User: The target is an acetyltransferase from Lactobacillaceae.

Target sequence: MVVELKKLDMNHSLEFWELAFSDPKAEWRNWNGPYFDNHYPTRKDWVAGRELDYLENDMRKIIYVDGEMVGSVSAYYDDGYLERWLEVGLAIYDERKWGRGIGRQALELWIDELFQRISLPHVGLTTWSGNQRMMKLADRLGLKCEGRIRKVRYWQNTYYDSVKYGVLREEWENR

Starting minibinder: MTLEYVKTLDAIERSYVYTVGLVKEGKAPKSKIKRYFRWVLEDAEADPDKKEIVKQVKEYLKELD

Predicted starting complex, target first:
Amino acid sequence: MVVELKKLDMNHSLEFWELAFSDPKAEWRNWNGPYFDNHYPTRKDWVAGRELDYLENDMRKIIYVDGEMVGSVSAYYDDGYLERWLEVGLAIYDERKWGRGIGRQALELWIDELFQRISLPHVGLTTWSGNQRMMKLADRLGLKCEGRIRKVRYWQNTYYDSVKYGVLREEWENR
Amino acid sequence: MTLEYVKTLDAIERSYVYTVGLVKEGKAPKSKIKRYFRWVLEDAEADPDKKEIVKQVKEYLKELD
């Protein structure tokens, strides 16, 4: 099994949209901050311009496993225009491919790349207490639980915690 | 095909050009190519400025059957 991160190829843009966003009831949506009012692009949104968020953005890469697109990684600044607080995200769009170490390998590659490209001391990953798979993945990556804000995420009549993980550059390089 | 060129196209034209690109690449299964061309028709059939695209897509779909 070979896991790779690559920029979205323009010729495969529609194939990526179909994988990621074509099913409004896809299981992965129930785990990706479902307490937000998420607005995933329709096909028309995508080809009208939303695809540029991937085609022109070096903070988003596609996860390939043995040459097949399976997911994406992302990075964003939690502090916006200040650009001092870098966070990562991960999605594997087919739930049948979960639990195979793909997410761990993808985030290892991504954090390596981000520390190489960006001269910041910290990479963070925020998840929620309802997403046990992501919490376990963060632990397996060696990220530290840096904060847990109790009962601030509301989903399906239950309050969950926001859970913040992170790693310092020196910690990552010496692991 | 360059991203600068694609940016000059509207959404229907992009959808068409991307799908033709998959045909030229020769790796996608026929069922995927047909599905994407049907999406182009769905968007383009009522648009009087897209008659040539509609014609071309129908020819592609005929050849794929």

Model: All structures and binding effects here are computed predictions, not measurements.

User: The first step is E25T/Y36F/W39Q. What happens?

Model: Binder Glu25 hydrogen-bonds to target His12. Binder Tyr36 lies against target Leu14 and Glu15 and hydrogen-bonds to Glu18, while binder Trp39 rests on target Trp17, Glu18 and Arg43. Predicted affinity falls sharply, with no reliable binding pose. Losing hydrogen bonds and a large aromatic surface together may explain it.

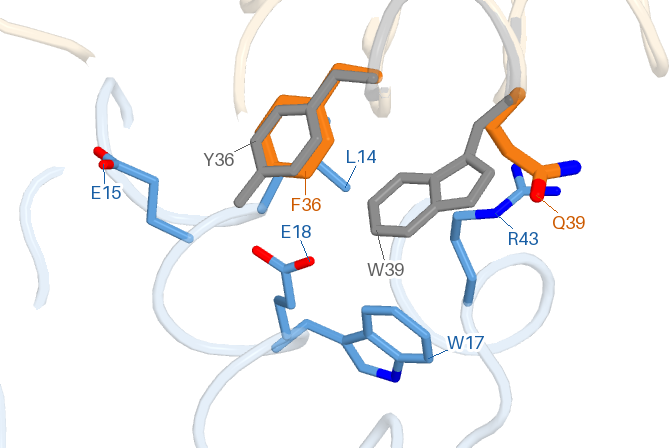
Y36F and W39Q overlaid near target Leu14, Trp17, Glu18 and Arg43, with old side chains gray, new ones orange and target residues blue. Only one of the repeated predictions is pictured each time, with dashes for its possible hydrogen bonds; the text counts only contacts that most of the models share.

User: What about Y18S/E25Q?

Model: Tyr18, in the binder's second helix, contacts target Met10, Ser13 and Leu14 and hydrogen-bonds to Glu51; binder Glu25 meets target His12. The pair is computed to be very unfavorable. The complex becomes uncertain, so neither mutation can be singled out.

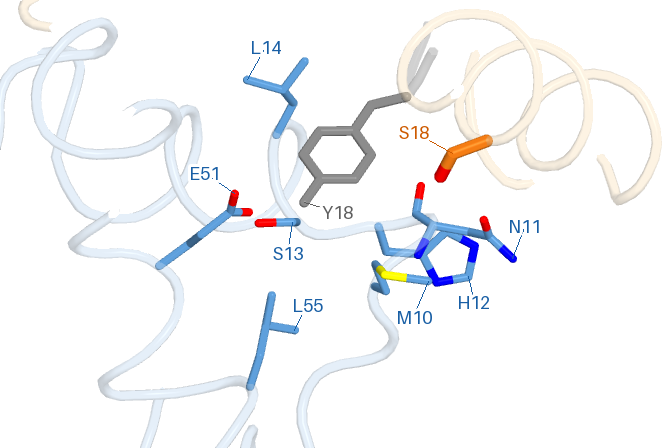
Y18S overlaid near target Met10, Ser13, Leu14 and Glu51.

User: And L3A/K7R/Y36F?

Model: In the binder's first helix, Leu3 touches target Met10, Leu55 and Glu56, and Lys7 forms a salt bridge with that glutamate. Binder Tyr36 hydrogen-bonds to target Glu18. Predicted affinity falls steeply, leaving no dependable pose. Arginine keeps the charge, so the shortened leucine and missing tyrosine hydroxyl seem likelier causes.

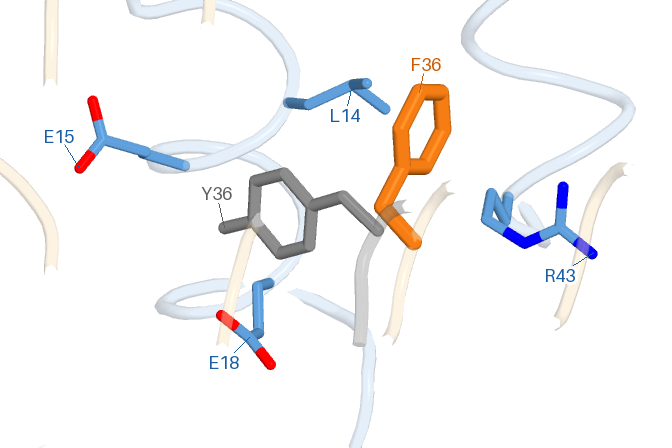
Y36F overlaid near target Leu14, Glu15 and Glu18.

User: What does K32E/D43R do?

Model: Both sit in the binder's third helix, where Lys32 pairs with target Glu15, and Asp43 with target Arg43 and Lys44. The step is computed to be strongly unfavorable, and the binder cannot be placed reliably. Each charge reversal probably turns attraction into repulsion.

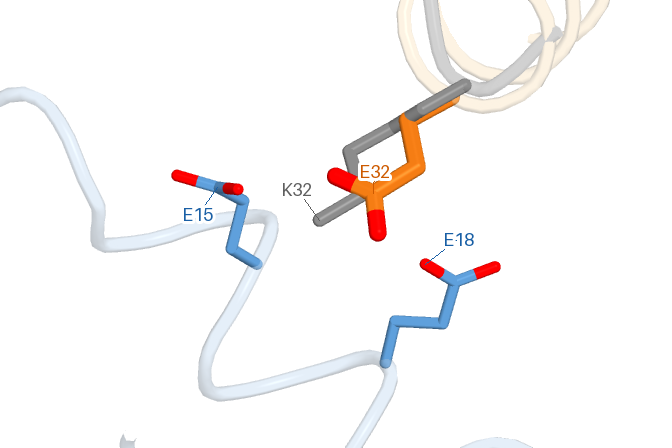
K32E overlaid near target Glu15 and Glu18.

User: How about M1F/A11F?

Model: Binder Met1 touches target Met10, and binder Ala11 touches target Val47 and Ala48. Predicted affinity is about unchanged, so the starting sequence remains the working design. Both phenylalanines keep those contacts and Phe11 also reaches target Lys44, but binder Tyr18 leaves target Ser13. The added bulk apparently brings no net benefit.

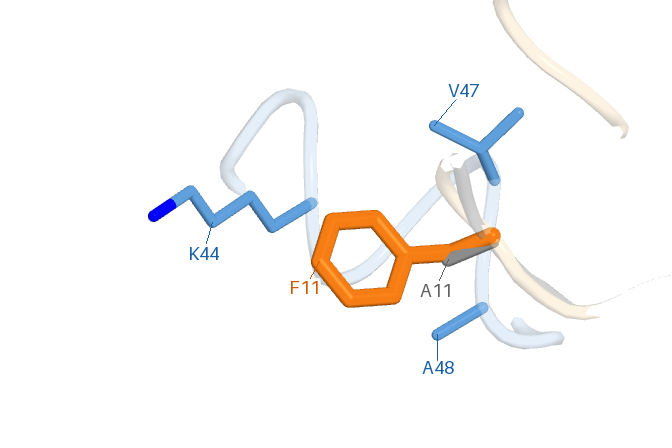
A11F with target Lys44, Val47 and Ala48.

User: What follows from L22N/Y36D/D43Q?

Model: Binder Leu22 and Tyr36 both lean on target Glu15, and binder Asp43 pairs with target Arg43 and Lys44. There is a large fall in predicted affinity, with no trustworthy pose. Plausibly, the new aspartate is repelled by target Glu15 and Glu18, while the other mutations sacrifice packing and salt bridges.

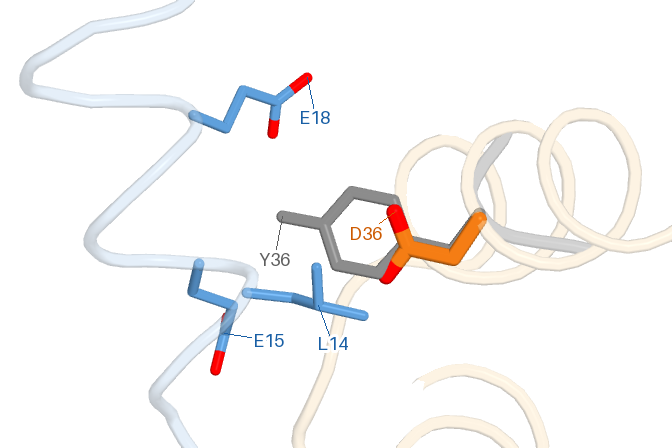
Y36D overlaid near target Leu14, Glu15 and Glu18.

User: And K7F/A11K/E25G?

Model: Binder Lys7 pairs with target Glu56, Ala11 sits against target Val47 and Ala48, and Glu25 bonds to target His12. This is computed to be highly unfavorable, and the binding mode is unresolved. Lost polar partners could contribute, as could glycine loosening the helix.

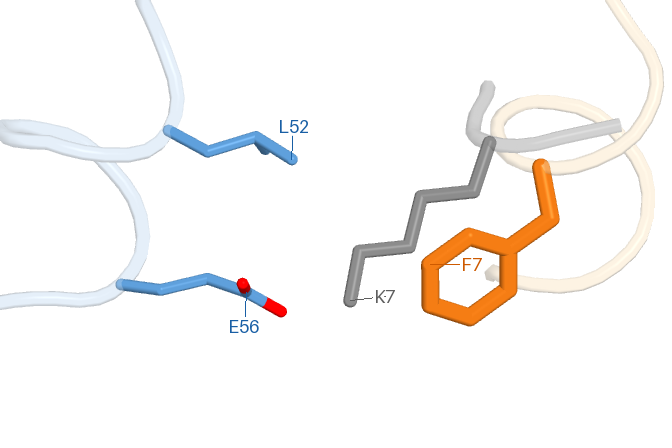
K7F overlaid near target Leu52 and Glu56.

User: What about S15Y/E25T?

Model: Binder Ser15 only grazes target Leu14, Arg43 and Val47, while binder Glu25 bonds to target His12. Predicted affinity falls far, without a credible pose. Tyrosine may crowd the interface, though every variant replacing Glu25 so far has fared badly.

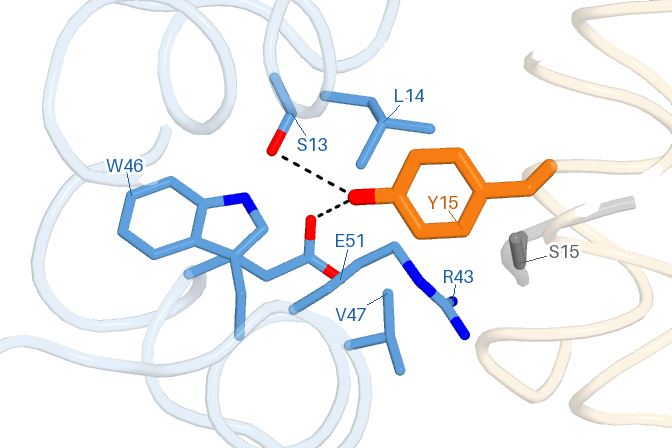
S15Y with target Leu14, Arg43, Trp46 and Val47.

User: How does T2D/L22P fare?

Model: Thr2, in the binder's opening loop, brushes target Met10, and binder Leu22 contacts target Glu15. The pair is computed to be very unfavorable, and the working design is still the original. No clear pose emerges, perhaps because proline, lacking a backbone amide hydrogen, disrupts the second helix.

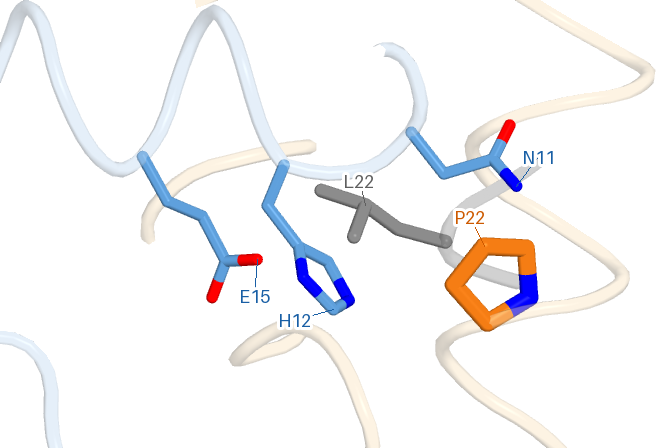
L22P overlaid near target Asn11, His12 and Glu15.

User: What about A11G/Y18S?

Model: Binder Ala11 touches target Val47 and Ala48, and binder Tyr18 spans target Met10, Ser13, Leu14 and Glu51. Predicted affinity rises, and this becomes the working design.

Ser18 now contacts target Met10 and Asn11, while Gly11 skims target Val47 and Glu51. Binder Leu9 and Arg14 gain contact with target Met10, and Arg14 with target Glu51, although binder Leu3 loses its packing. Smaller side chains may let the second helix settle differently. Y18S fared badly alongside E25Q, so the accompanying mutation evidently matters.

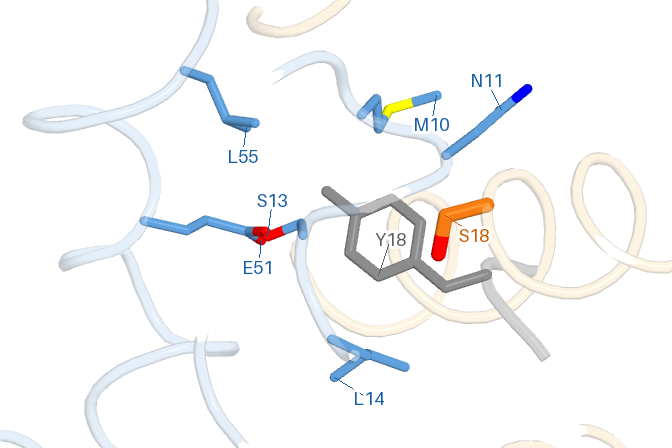
Y18S with target Met10, Asn11, Leu14 and Glu51.

User: What does M1I/K32R do?

Model: Binder Met1 rests on target Met10, and binder Lys32 pairs with target Glu15. Predicted affinity holds roughly level, so neither mutation is kept. Both new residues retain those partners. Binder Tyr36 gains a hydrogen bond to the backbone of target Glu15 but loses packing on Glu18, binder Leu22 leaves target Glu15, and binder Glu25 loses its bond to target His12. The gains and losses may cancel.

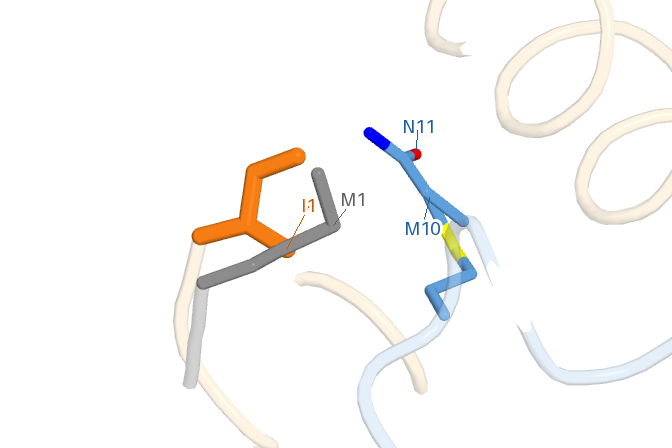
M1I with target Met10 and Asn11.

User: And M1I/S15T?

Model: Binder Met1 contacts target Met10, and binder Ser15 lightly touches target Leu14. Predicted affinity falls. Ile1 keeps its partner, Thr15 grazes target Leu14 and Val47, and binder Trp39 trades target Glu18 for Leu14. Binder Arg14 also leaves target Leu52. Since M1I was tolerated alongside K32R, suspicion falls on threonine, whose branched side chain often suits helices poorly.

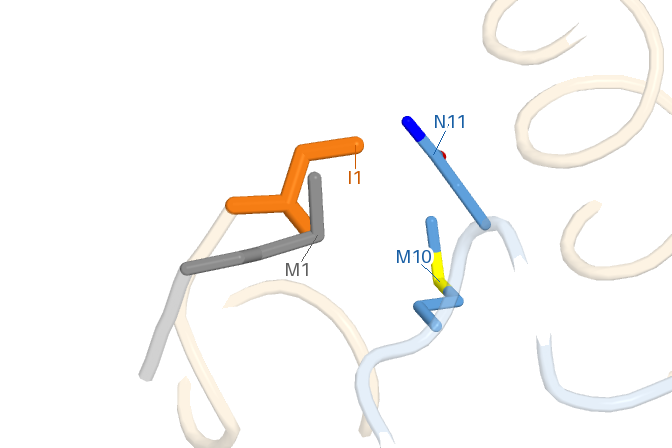
M1I beside target Met10 and Asn11.

User: How about V6F/K32R?

Model: Val6, in the binder's first helix, touches target Met10, and binder Lys32 pairs with target Glu15. The combination is computed to be strongly unfavorable, with no reliable placement. The larger ring might be hard to accommodate, but there are no contacts to confirm that.

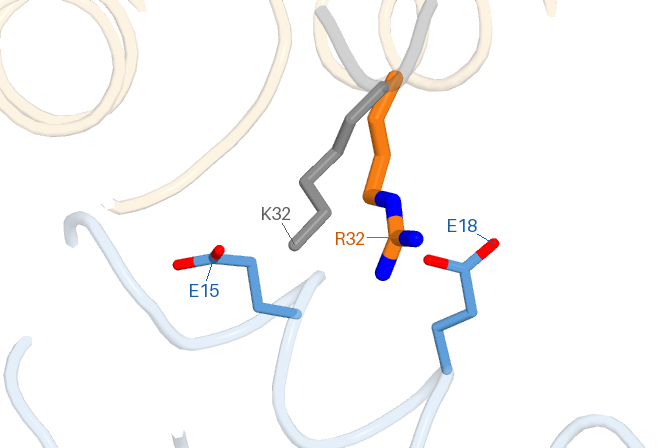
K32R overlaid near target Glu15 and Glu18.

User: What about V6F/K32R/K62A?

Model: Binder Val6 and Lys32 again start against target Met10 and Glu15, while Lys62, in the binder's fourth helix, has no steady target contact. Predicted affinity rises, and all three mutations enter the working design.

Phe6 lies against target Met10 and Leu55, and Arg32 keeps the salt bridge. Binder Leu3 regains target Met10, Leu55 and Glu56, as binder Met1, Leu9 and Arg14 leave target Met10. The ring seems to suit this hydrophobic patch, yet only K62A separates this step from the previous one. The contacts do not explain its effect, which may be indirect.

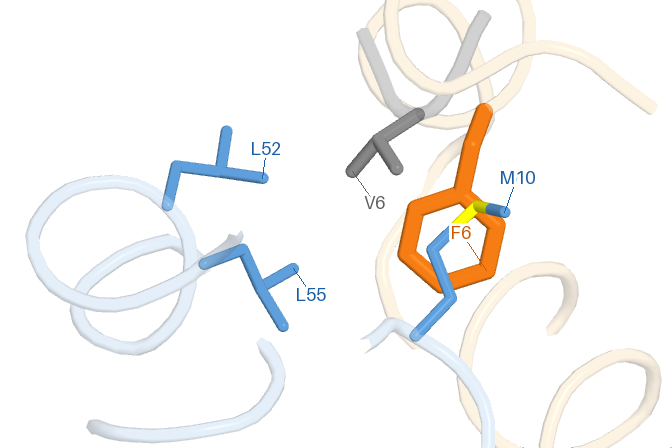
V6F with target Met10, Leu52 and Leu55.

User: What happens with S18Y/R32K/E59K?

Model: Binder Ser18 hydrogen-bonds to the backbone of target Met10, binder Arg32 pairs with target Glu15, and binder Glu59 has no regular target partner. Predicted affinity falls sharply. Tyr18 contacts target Leu14 in place of that backbone bond, Lys32 keeps the salt bridge, and Lys59 stays unengaged. Target Glu56 swaps binder Leu3 for Lys7, while binder Arg14 and Leu22 lose target Leu52 and Asn11, respectively. Tyrosine may be too bulky for the adjusted interface, though its effect is not isolated.

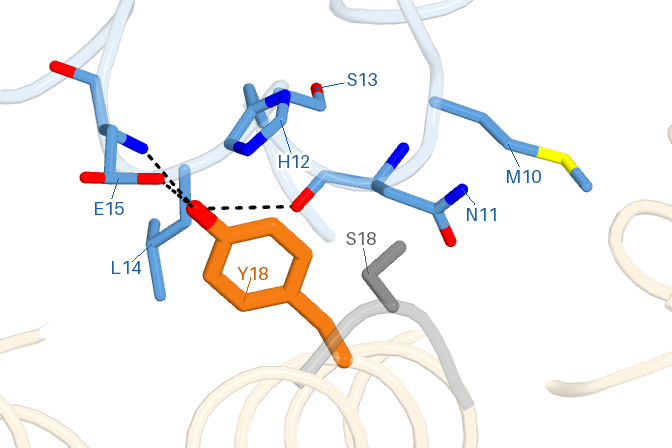
S18Y with target Met10, Asn11 and Leu14.

User: And T8K/S15T/K51P?

Model: Binder Thr8 and Lys51 make no lasting target contact, and binder Ser15 brushes target Leu14 and Val47. The step is computed to be unfavorable and is not kept. Contacts at the mutated sites stay similar. Binder Lys7 gains a salt bridge to target Glu56, but binder Ser18 trades its backbone bond for contact with target Asn11, and binder Arg14 and Arg35 lose packing on target Leu52 and Glu18, respectively. Threonine may again shift the second helix, or proline may distort the fourth.

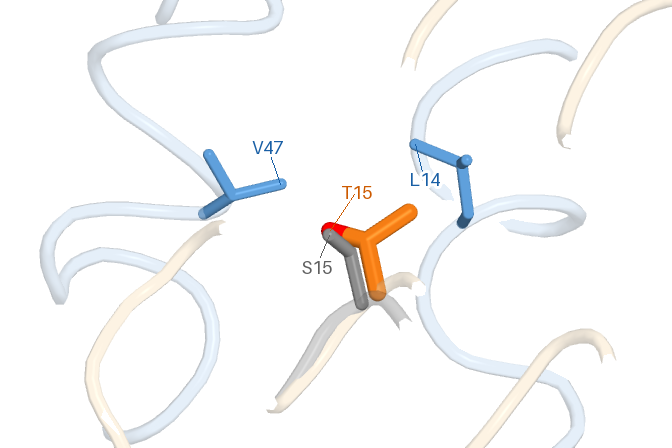
S15T with target Leu14 and Val47.

User: Which design is best overall?

Model: The one carrying V6F/A11G/Y18S/K32R/K62A, whose predicted affinity is far above that of the start.

Its sequence: MTLEYFKTLDGIERSYVSTVGLVKEGKAPKSRIKRYFRWVLEDAEADPDKKEIVKQVKEYLAELD

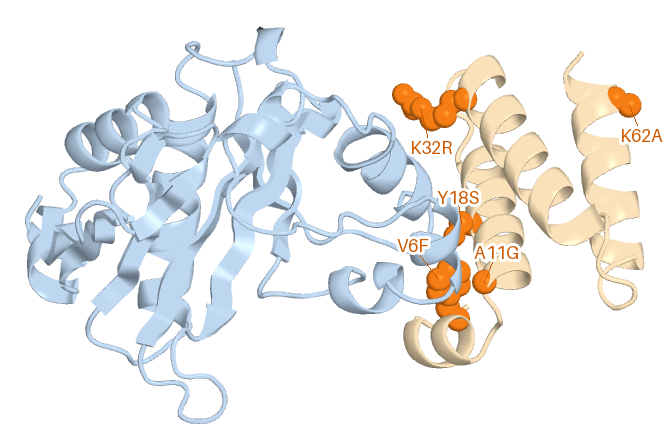
The whole final complex, with the target pale blue, the binder pale orange and side chains that differ from the start as orange spheres.

User: What does this target want from a binder?

Model: The predictions favor hydrophobic binder residues, Leu3 and Phe6, against target Met10 and Leu55, with Phe6 favored only alongside Ala62. In the second helix, they favor small residues together at 11 and 18, with Ser18 bonding to the backbone of target Met10. Binder Arg14 engages target Val47, Glu51 and Leu52, and binder Glu25 hydrogen-bonds to target Asn11 and His12.

In the third helix, aromatic Tyr36 and Trp39 cover the target surface around Leu14, Trp17 and Glu18. Complementary charges flank them: binder Arg32 and Arg35 face target Glu15 and Glu18, while binder Glu42 and Asp43 face the patch formed by target Arg43 and Lys44.

The predictions argue against reversing those charges, enlarging binder Ser15, replacing Glu25 or Tyr36, and putting proline in helices, although each warning rests on mutations made in combination.